The target is a PspA/IM30 family protein from Lentisphaerota.

Target sequence: MKSAFELAMERLGGNIRQYSDEQKEQLAEVDRLYESKIAQAKFAAADRLKKASNDSAQQEQIQNDLAVELRSLEEQRERKKEELRKQFNG

Starting minibinder sequence: SREFVRRLRRFLRSADSDAQYEFLVAVVKDFAASNDYSEEQAEILIRRNPEFIRQQVRAFDVALGDEDDDDRFEELLNEFEDELEEKFEAEFDQ

Folding the sequences together gives this model.
């Protein structure tokens, strides 16, 4: 009986993009850049929340602003990776 | 078989982490289908265990760097399936 790995490879093995080690490193660099940007945004929001103690309306606005920024950063990360993928395929 | 393990290792070594993640999601769904779980149950398990799959991608990244260690790679495959069985039982069986 075929394992789940064998079944998955039969289904996807010809359809998944394959990249050189250098291309994989370029994609990973984008991930590291945006992980750093996300971490910086979270630290900045935490500092703002400390300064907003006892002001629940300001705290809610800070959390909402962070959520918007994180969504934007994730979208930027994906756009950058897609740009690289287009360059890899010419 | 040993030939399949080598082919899978070569395939995963050339895939990036996003593609490896997508492949492992497919493995979870095929495991579910083979063990009488629904696709919805597989999707729930994936959603509730987001780091489980990412940890496996990272484990592959380490193991795939050593071209002569097919035994370690196969061991990781077996460990992942064992963990899948445990997680499905914990989530959906008494």
């Amino acid at each position: 009986m075929k394992s789940a790995f064998e079944l998955a490879m039969e289904r996807l093995g010809g359809n998944i993009r394959q990249y050189s080690d250098e291309q994989k490193e370029q994609l990973a660099e984008v991930d590291r850049l945006y992980e750093s940007k996300i971490a910086q945004a979270k630290f900045a929001a935490a500092d703002r929340l400390k300064k907003a103690s006892n002001d629940s309306a300001q705290q809610e606005q800070i959390q909402n602003d962070l959520a918007v920024e994180l969504r934007s950063l994730e979208e930027q990360r994906e756009r950058k990776k897609e740009e690289l993928r287009k360059q890899f395929n010419g | 078989s040993r030939e399949f393990v080598r082919r899978l290792r070569r395939f995963l070594r050339s895939a990036d982490s996003d593609a490896q993640y997508e492949f492992l999601v497919a493995v979870v769904k095929d495991f579910a289908a083979s063990n009488d779980y629904s696709e919805e149950q597989a999707e729930i398990l994936i959603r509730r265990n987001p780091e489980f799959i990412r940890q496996q991608v990272r484990a592959f990244d380490v193991a795939l760097g050593d071209e002569d260690d097919d035994d370690r790679f196969e061991e990781l495959l077996n460990e992942f399936e064992d963990e899948l069985e445990e997680k499905f039982e914990a989530e959906f069986d008494q």

All structures and outcomes here are computed, and none has been confirmed by experiment.

Round 1 swaps L8M in binder helix 1. The starting design has no reliable placement on the target, so L8 has no assignable contacts. If L8M is introduced, predicted binding stays about the same. The placement remains uncertain, and the start stays the running best.

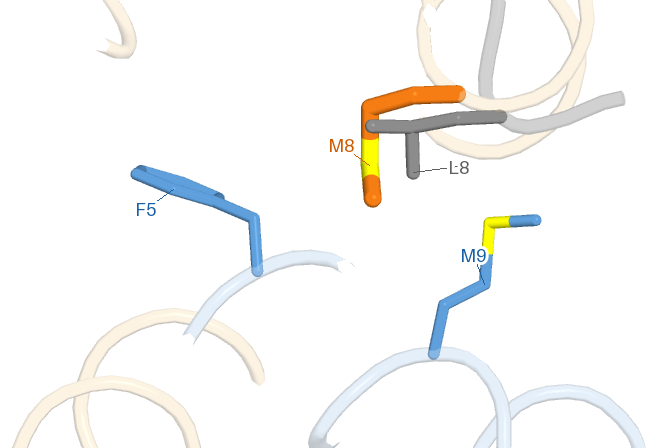
L8M near target F5 and M9, with the old side chain gray, the new one orange and target residues blue. Dashes in these pictures mark polar contacts in a single prediction; the text follows the consensus of the predictions, so the two can differ.

Round 2 tries V27M in binder helix 2, where the valine's partners are likewise unknown. Honestly, the mutant looks like a wash in the prediction. The longer side chain does not settle the binder and is dropped.

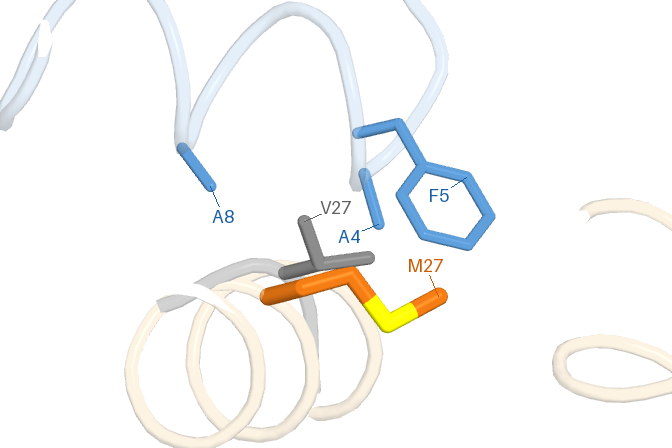
V27M near target A4, F5 and A8.

Round 3 makes A63V in binder helix 4, again without known contacts. Compared with the running best, it is predicted to roughly preserve affinity. The docking stays unresolved, and A63 is retained.

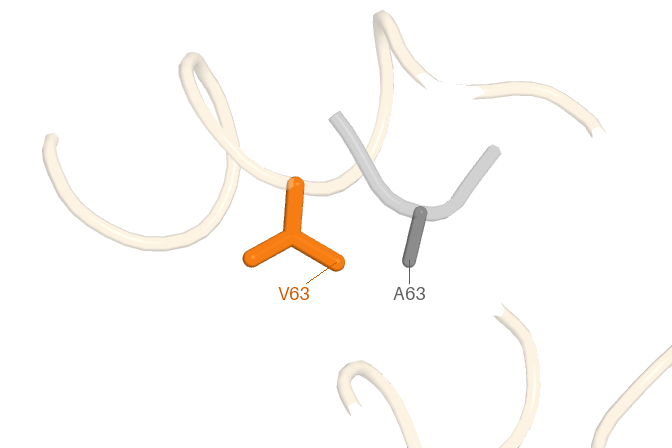
A63V, with no target residue close enough to draw.

Round 4 combines F4Y, L8I and V27F, at hydrophobic binder positions with no established partners. Modelled binding under these swaps is impaired. There is no trustworthy complex to explain why, and no single swap can be blamed.

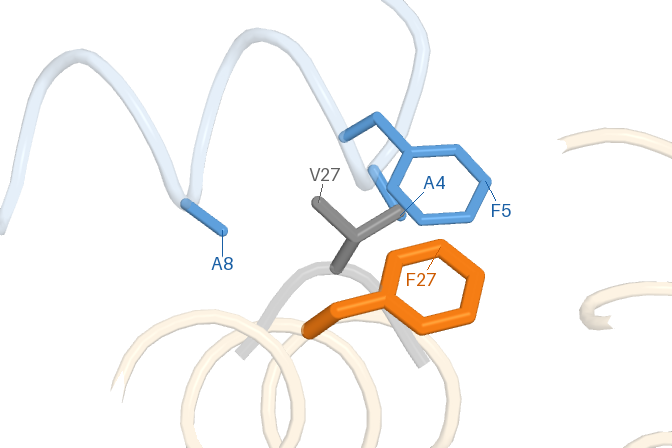
V27F near target A4, F5 and A8.

Round 5 tests S34G in binder helix 2, removing a side chain whose contacts are undefined. S34G vs. the running best: about equivalent in predicted binding. The binder still has no clear site, and the serine stays.

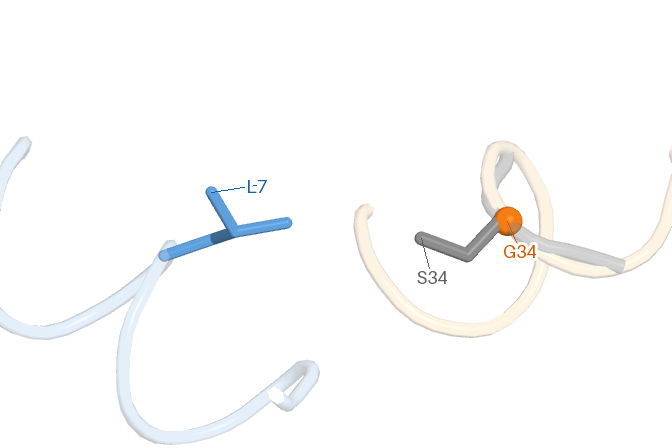
S34G near target L7.

Round 6 tries S14A in binder helix 1, where the serine has no known partner. With S14A in the binder, binding is expected to stay about the same. A14 does rest against target Q18 and forms a backbone-to-backbone hydrogen bond with target Y19, but these contacts bring no clear gain and the swap is not kept.

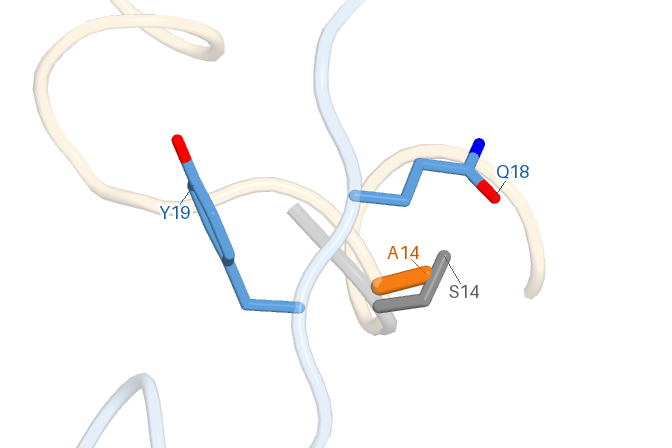
S14A near target Q18 and Y19.

Round 7 applies L8I, D18K and F60I to the still unplaced starting binder. Honestly, this mutant looks like a step backward in predicted binding. Its placement is also unreliable, and the charge reversal cannot be separated from the hydrophobic swaps.

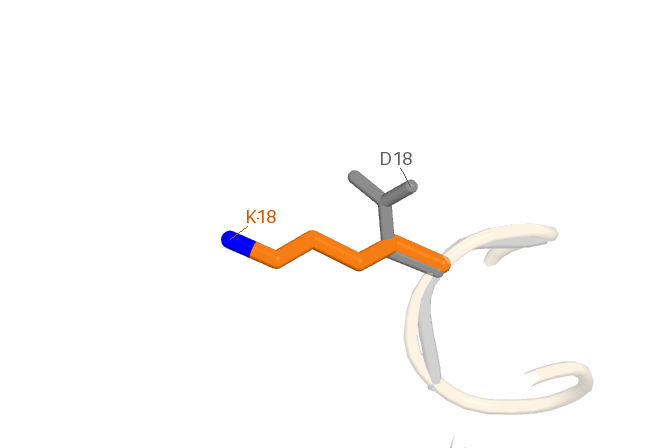
D18K, with the old binder laid onto the new pose and no target residue close enough to draw.

Round 8 brings S14V, D16I and V27T, replacing binder residues whose contacts are undetermined. Compared with the running best, the set is predicted to reduce affinity. No dependable interface emerges, so the cause remains open.

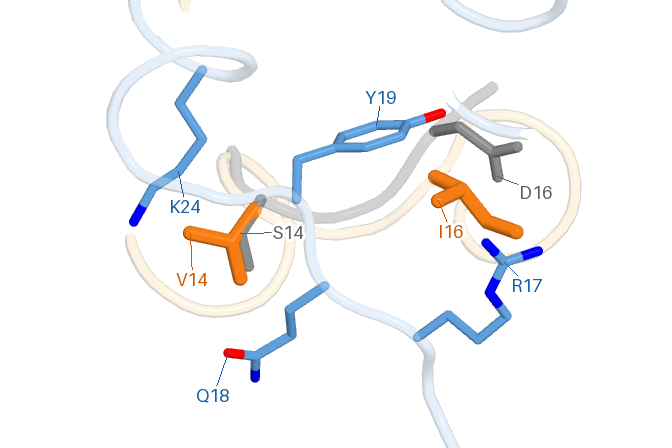
D16I and S14V near target R17, Q18, Y19 and K24, with the old binder laid onto the new pose.

Round 9 makes F11V in binder helix 1, where the phenylalanine has no defined contacts. Predicted binding under F11V is greatly improved, and this becomes the running best. The binder now has a clear placement, with V11 against target M9 and I16 and a backbone hydrogen bond to target Q18. The aromatic ring was probably too bulky, whereas valine can cover this hydrophobic patch and let the backbone approach.

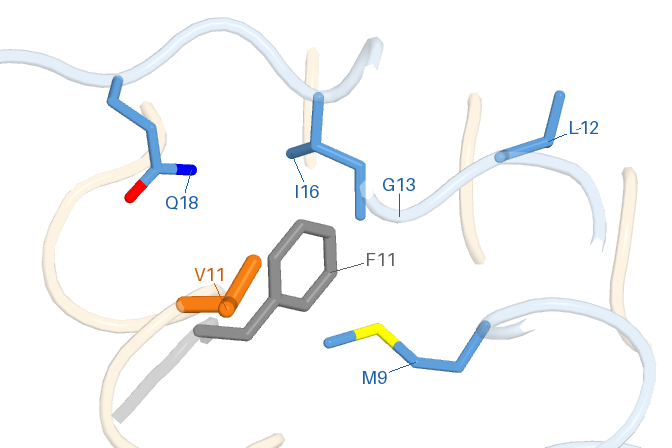
F11V near target M9, L12, G13, I16 and Q18.

Round 10 combines D18E, A19W and A26G in binder helix 2. D18 forms salt bridges with target R77, K81 and R85, A19 grazes target I16 and R17, and A26 sits against target L12. These swaps vs. the running best: far weaker in predicted binding. The binder loses its defined placement. A longer acid may misalign the salt bridges, tryptophan may crowd the interface, and glycine may cost packing and helix stability, but the effects are not isolated.

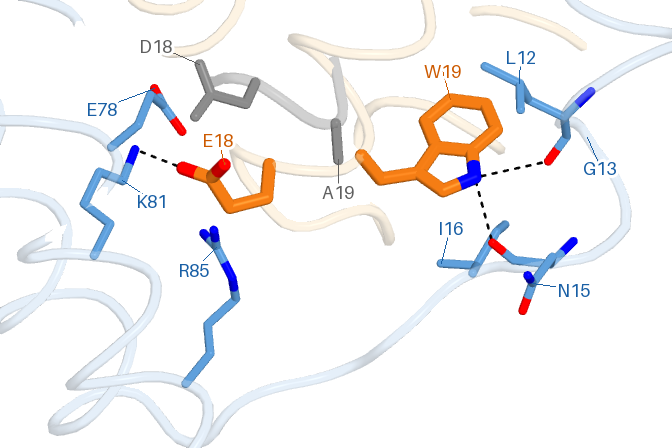
D18E and A19W near target L12, G13, N15, I16, E78, K81 and R85.

Round 11 repeats A63V, now on top of F11V. Binder A63 has no lasting contact with the target. If A63V is introduced here, predicted binding improves, and the swap joins the running best. V63 makes no lasting contact either, though binder D30 now meets target A4 and binder D18 lies near the like-charged target D31. The benefit is presumably indirect, perhaps through internal packing that matters only once the binder is seated, which would fit the neutral result in round 3.

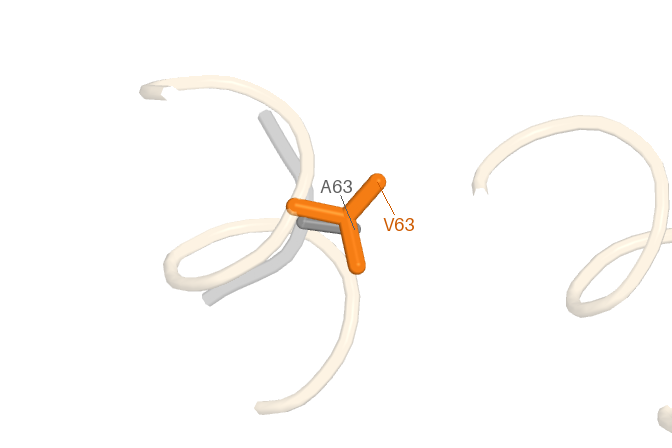
A63V, with no target residue near enough to show.

Round 12 tries D16E in the loop between binder helices 1 and 2. D16 lies against target Y19 and L27 and forms salt bridges with target K81 and R85. Honestly, the prediction makes D16E look like a wash, so D16 stays. E16 keeps those contacts but approaches the acidic target D31, while binder S17 loses its hydrogen bonds to target D31 and K81. Either acid seems able to serve the basic patch.

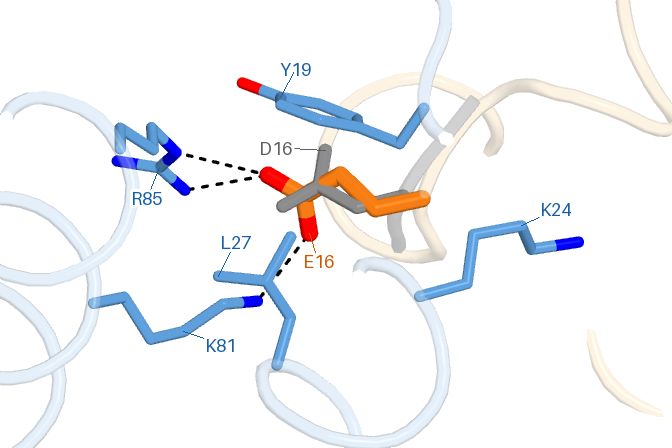
D16E near target Y19, K24, L27, K81 and R85.

Round 13 tests L77Q in binder helix 5, where the leucine touches target F5. Compared with the running best, L77Q is predicted to leave affinity about unchanged, and it is set aside. Q77 still touches target F5, and binder F60 now joins it. Glutamine's methylene groups may provide enough surface for the ring.

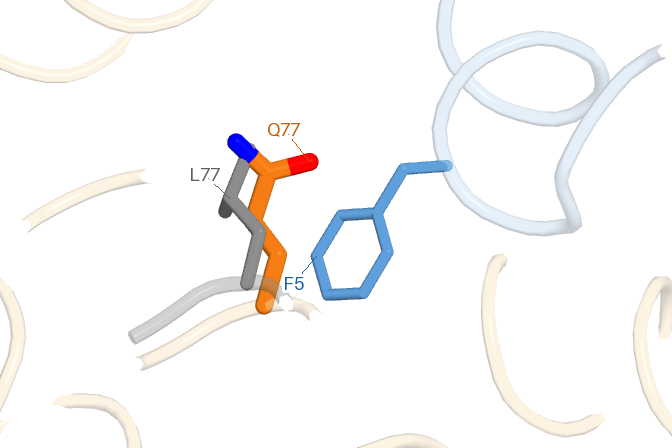
L77Q beside target F5.

Round 14 combines A19D, R54K and L77Q. Binder A19 only brushes target I16, R54 in helix 4 has no persistent target contact, and L77 touches target F5. Modelled binding under these swaps is improved, and all three enter the running best. D19 lies against target R17 and forms a salt bridge with it, K54 remains without a partner, and Q77 and F60 contact target F5. Binder D16 also nears target D31, and binder S17 loses its hydrogen bond to target K81. Since L77Q alone is neutral, the new salt bridge is a plausible explanation, though A19D is not tested by itself.

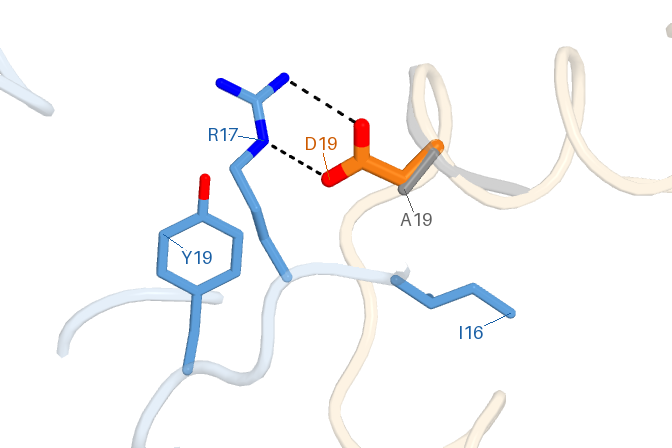
A19D near target I16, R17 and Y19.

Round 15 makes A15Q in the binder loop, where the alanine has a backbone hydrogen bond to target K24. A15Q vs. the running best: much weaker in computed binding. Q15 leans on target I16, and the K24 bond disappears. Binder V11 loses its backbone bond to target Q18, and D19 its packing against target R17. Binder F23 trades target I16 for L12, while binder L8 reaches target M9. The larger side chain appears to shift the whole neighborhood out of register.

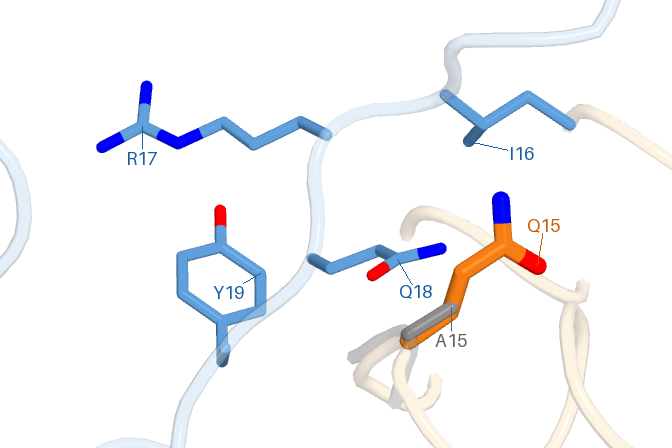
A15Q near target I16, R17, Q18 and Y19.

Round 16 tries D18N. Binder D18 forms salt bridges with target R77, K81 and R85, while sitting near the acidic target D31. If D18N is introduced, binding is predicted to weaken. N18 hydrogen-bonds to target E78 and K81, but the salt bridges are gone, and binder D19 loses its hold on target R17. Asparagine is nearly the same size as aspartate, so the charge is probably what matters, outweighing any repulsion from target D31.

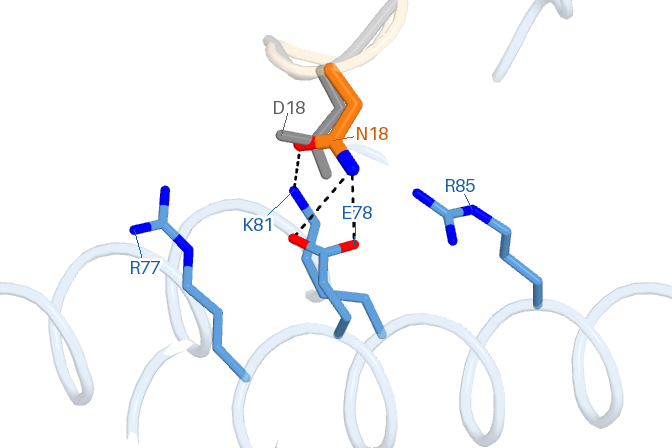
D18N near target R77, E78, K81 and R85.

The best design overall comes from round 14 and carries F11V, A19D, R54K, A63V and L77Q. It has a confidently modelled interface and is predicted to bind far better than the start.

Final sequence: SREFVRRLRRVLRSADSDDQYEFLVAVVKDFAASNDYSEEQAEILIRRNPEFIKQQVRAFDVVLGDEDDDDRFEELQNEFEDELEEKFEAEFDQ

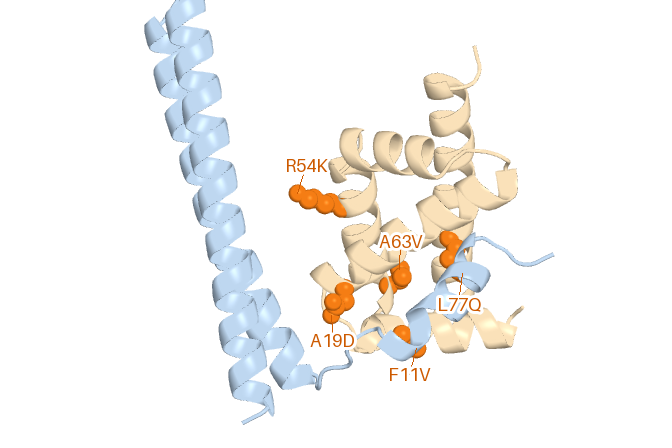
The final complex, with the target pale blue, the binder pale orange and side chains that differ from the start as orange spheres.

The predictions favor a binder that surrounds the target's N-terminal helix with mostly hydrophobic side chains. Binder F4, L8, F23, L24, V27, F60 and F80 gather around target F5, joined by the polar Q77 and E81. Binder A26 covers target L12, and D30 pairs with target R11. Binder position 11 does best with a compact hydrophobic residue such as valine against target M9 and I16, and valine at 63 seems to help indirectly.

They also favor acids facing the target's basic residues: either aspartate or glutamate at binder position 16 for target K81 and R85, aspartate at 18 for target R77, K81 and R85, and probably aspartate at 19 for target R17. A small residue at binder position 15 appears to protect the backbone hydrogen bonds that positions 11 to 15 make with the target. The things to avoid in the binder are a bulky ring at 11, a long side chain at 15, loss of the negative charge at 18, and the combination of D18E, A19W and A26G.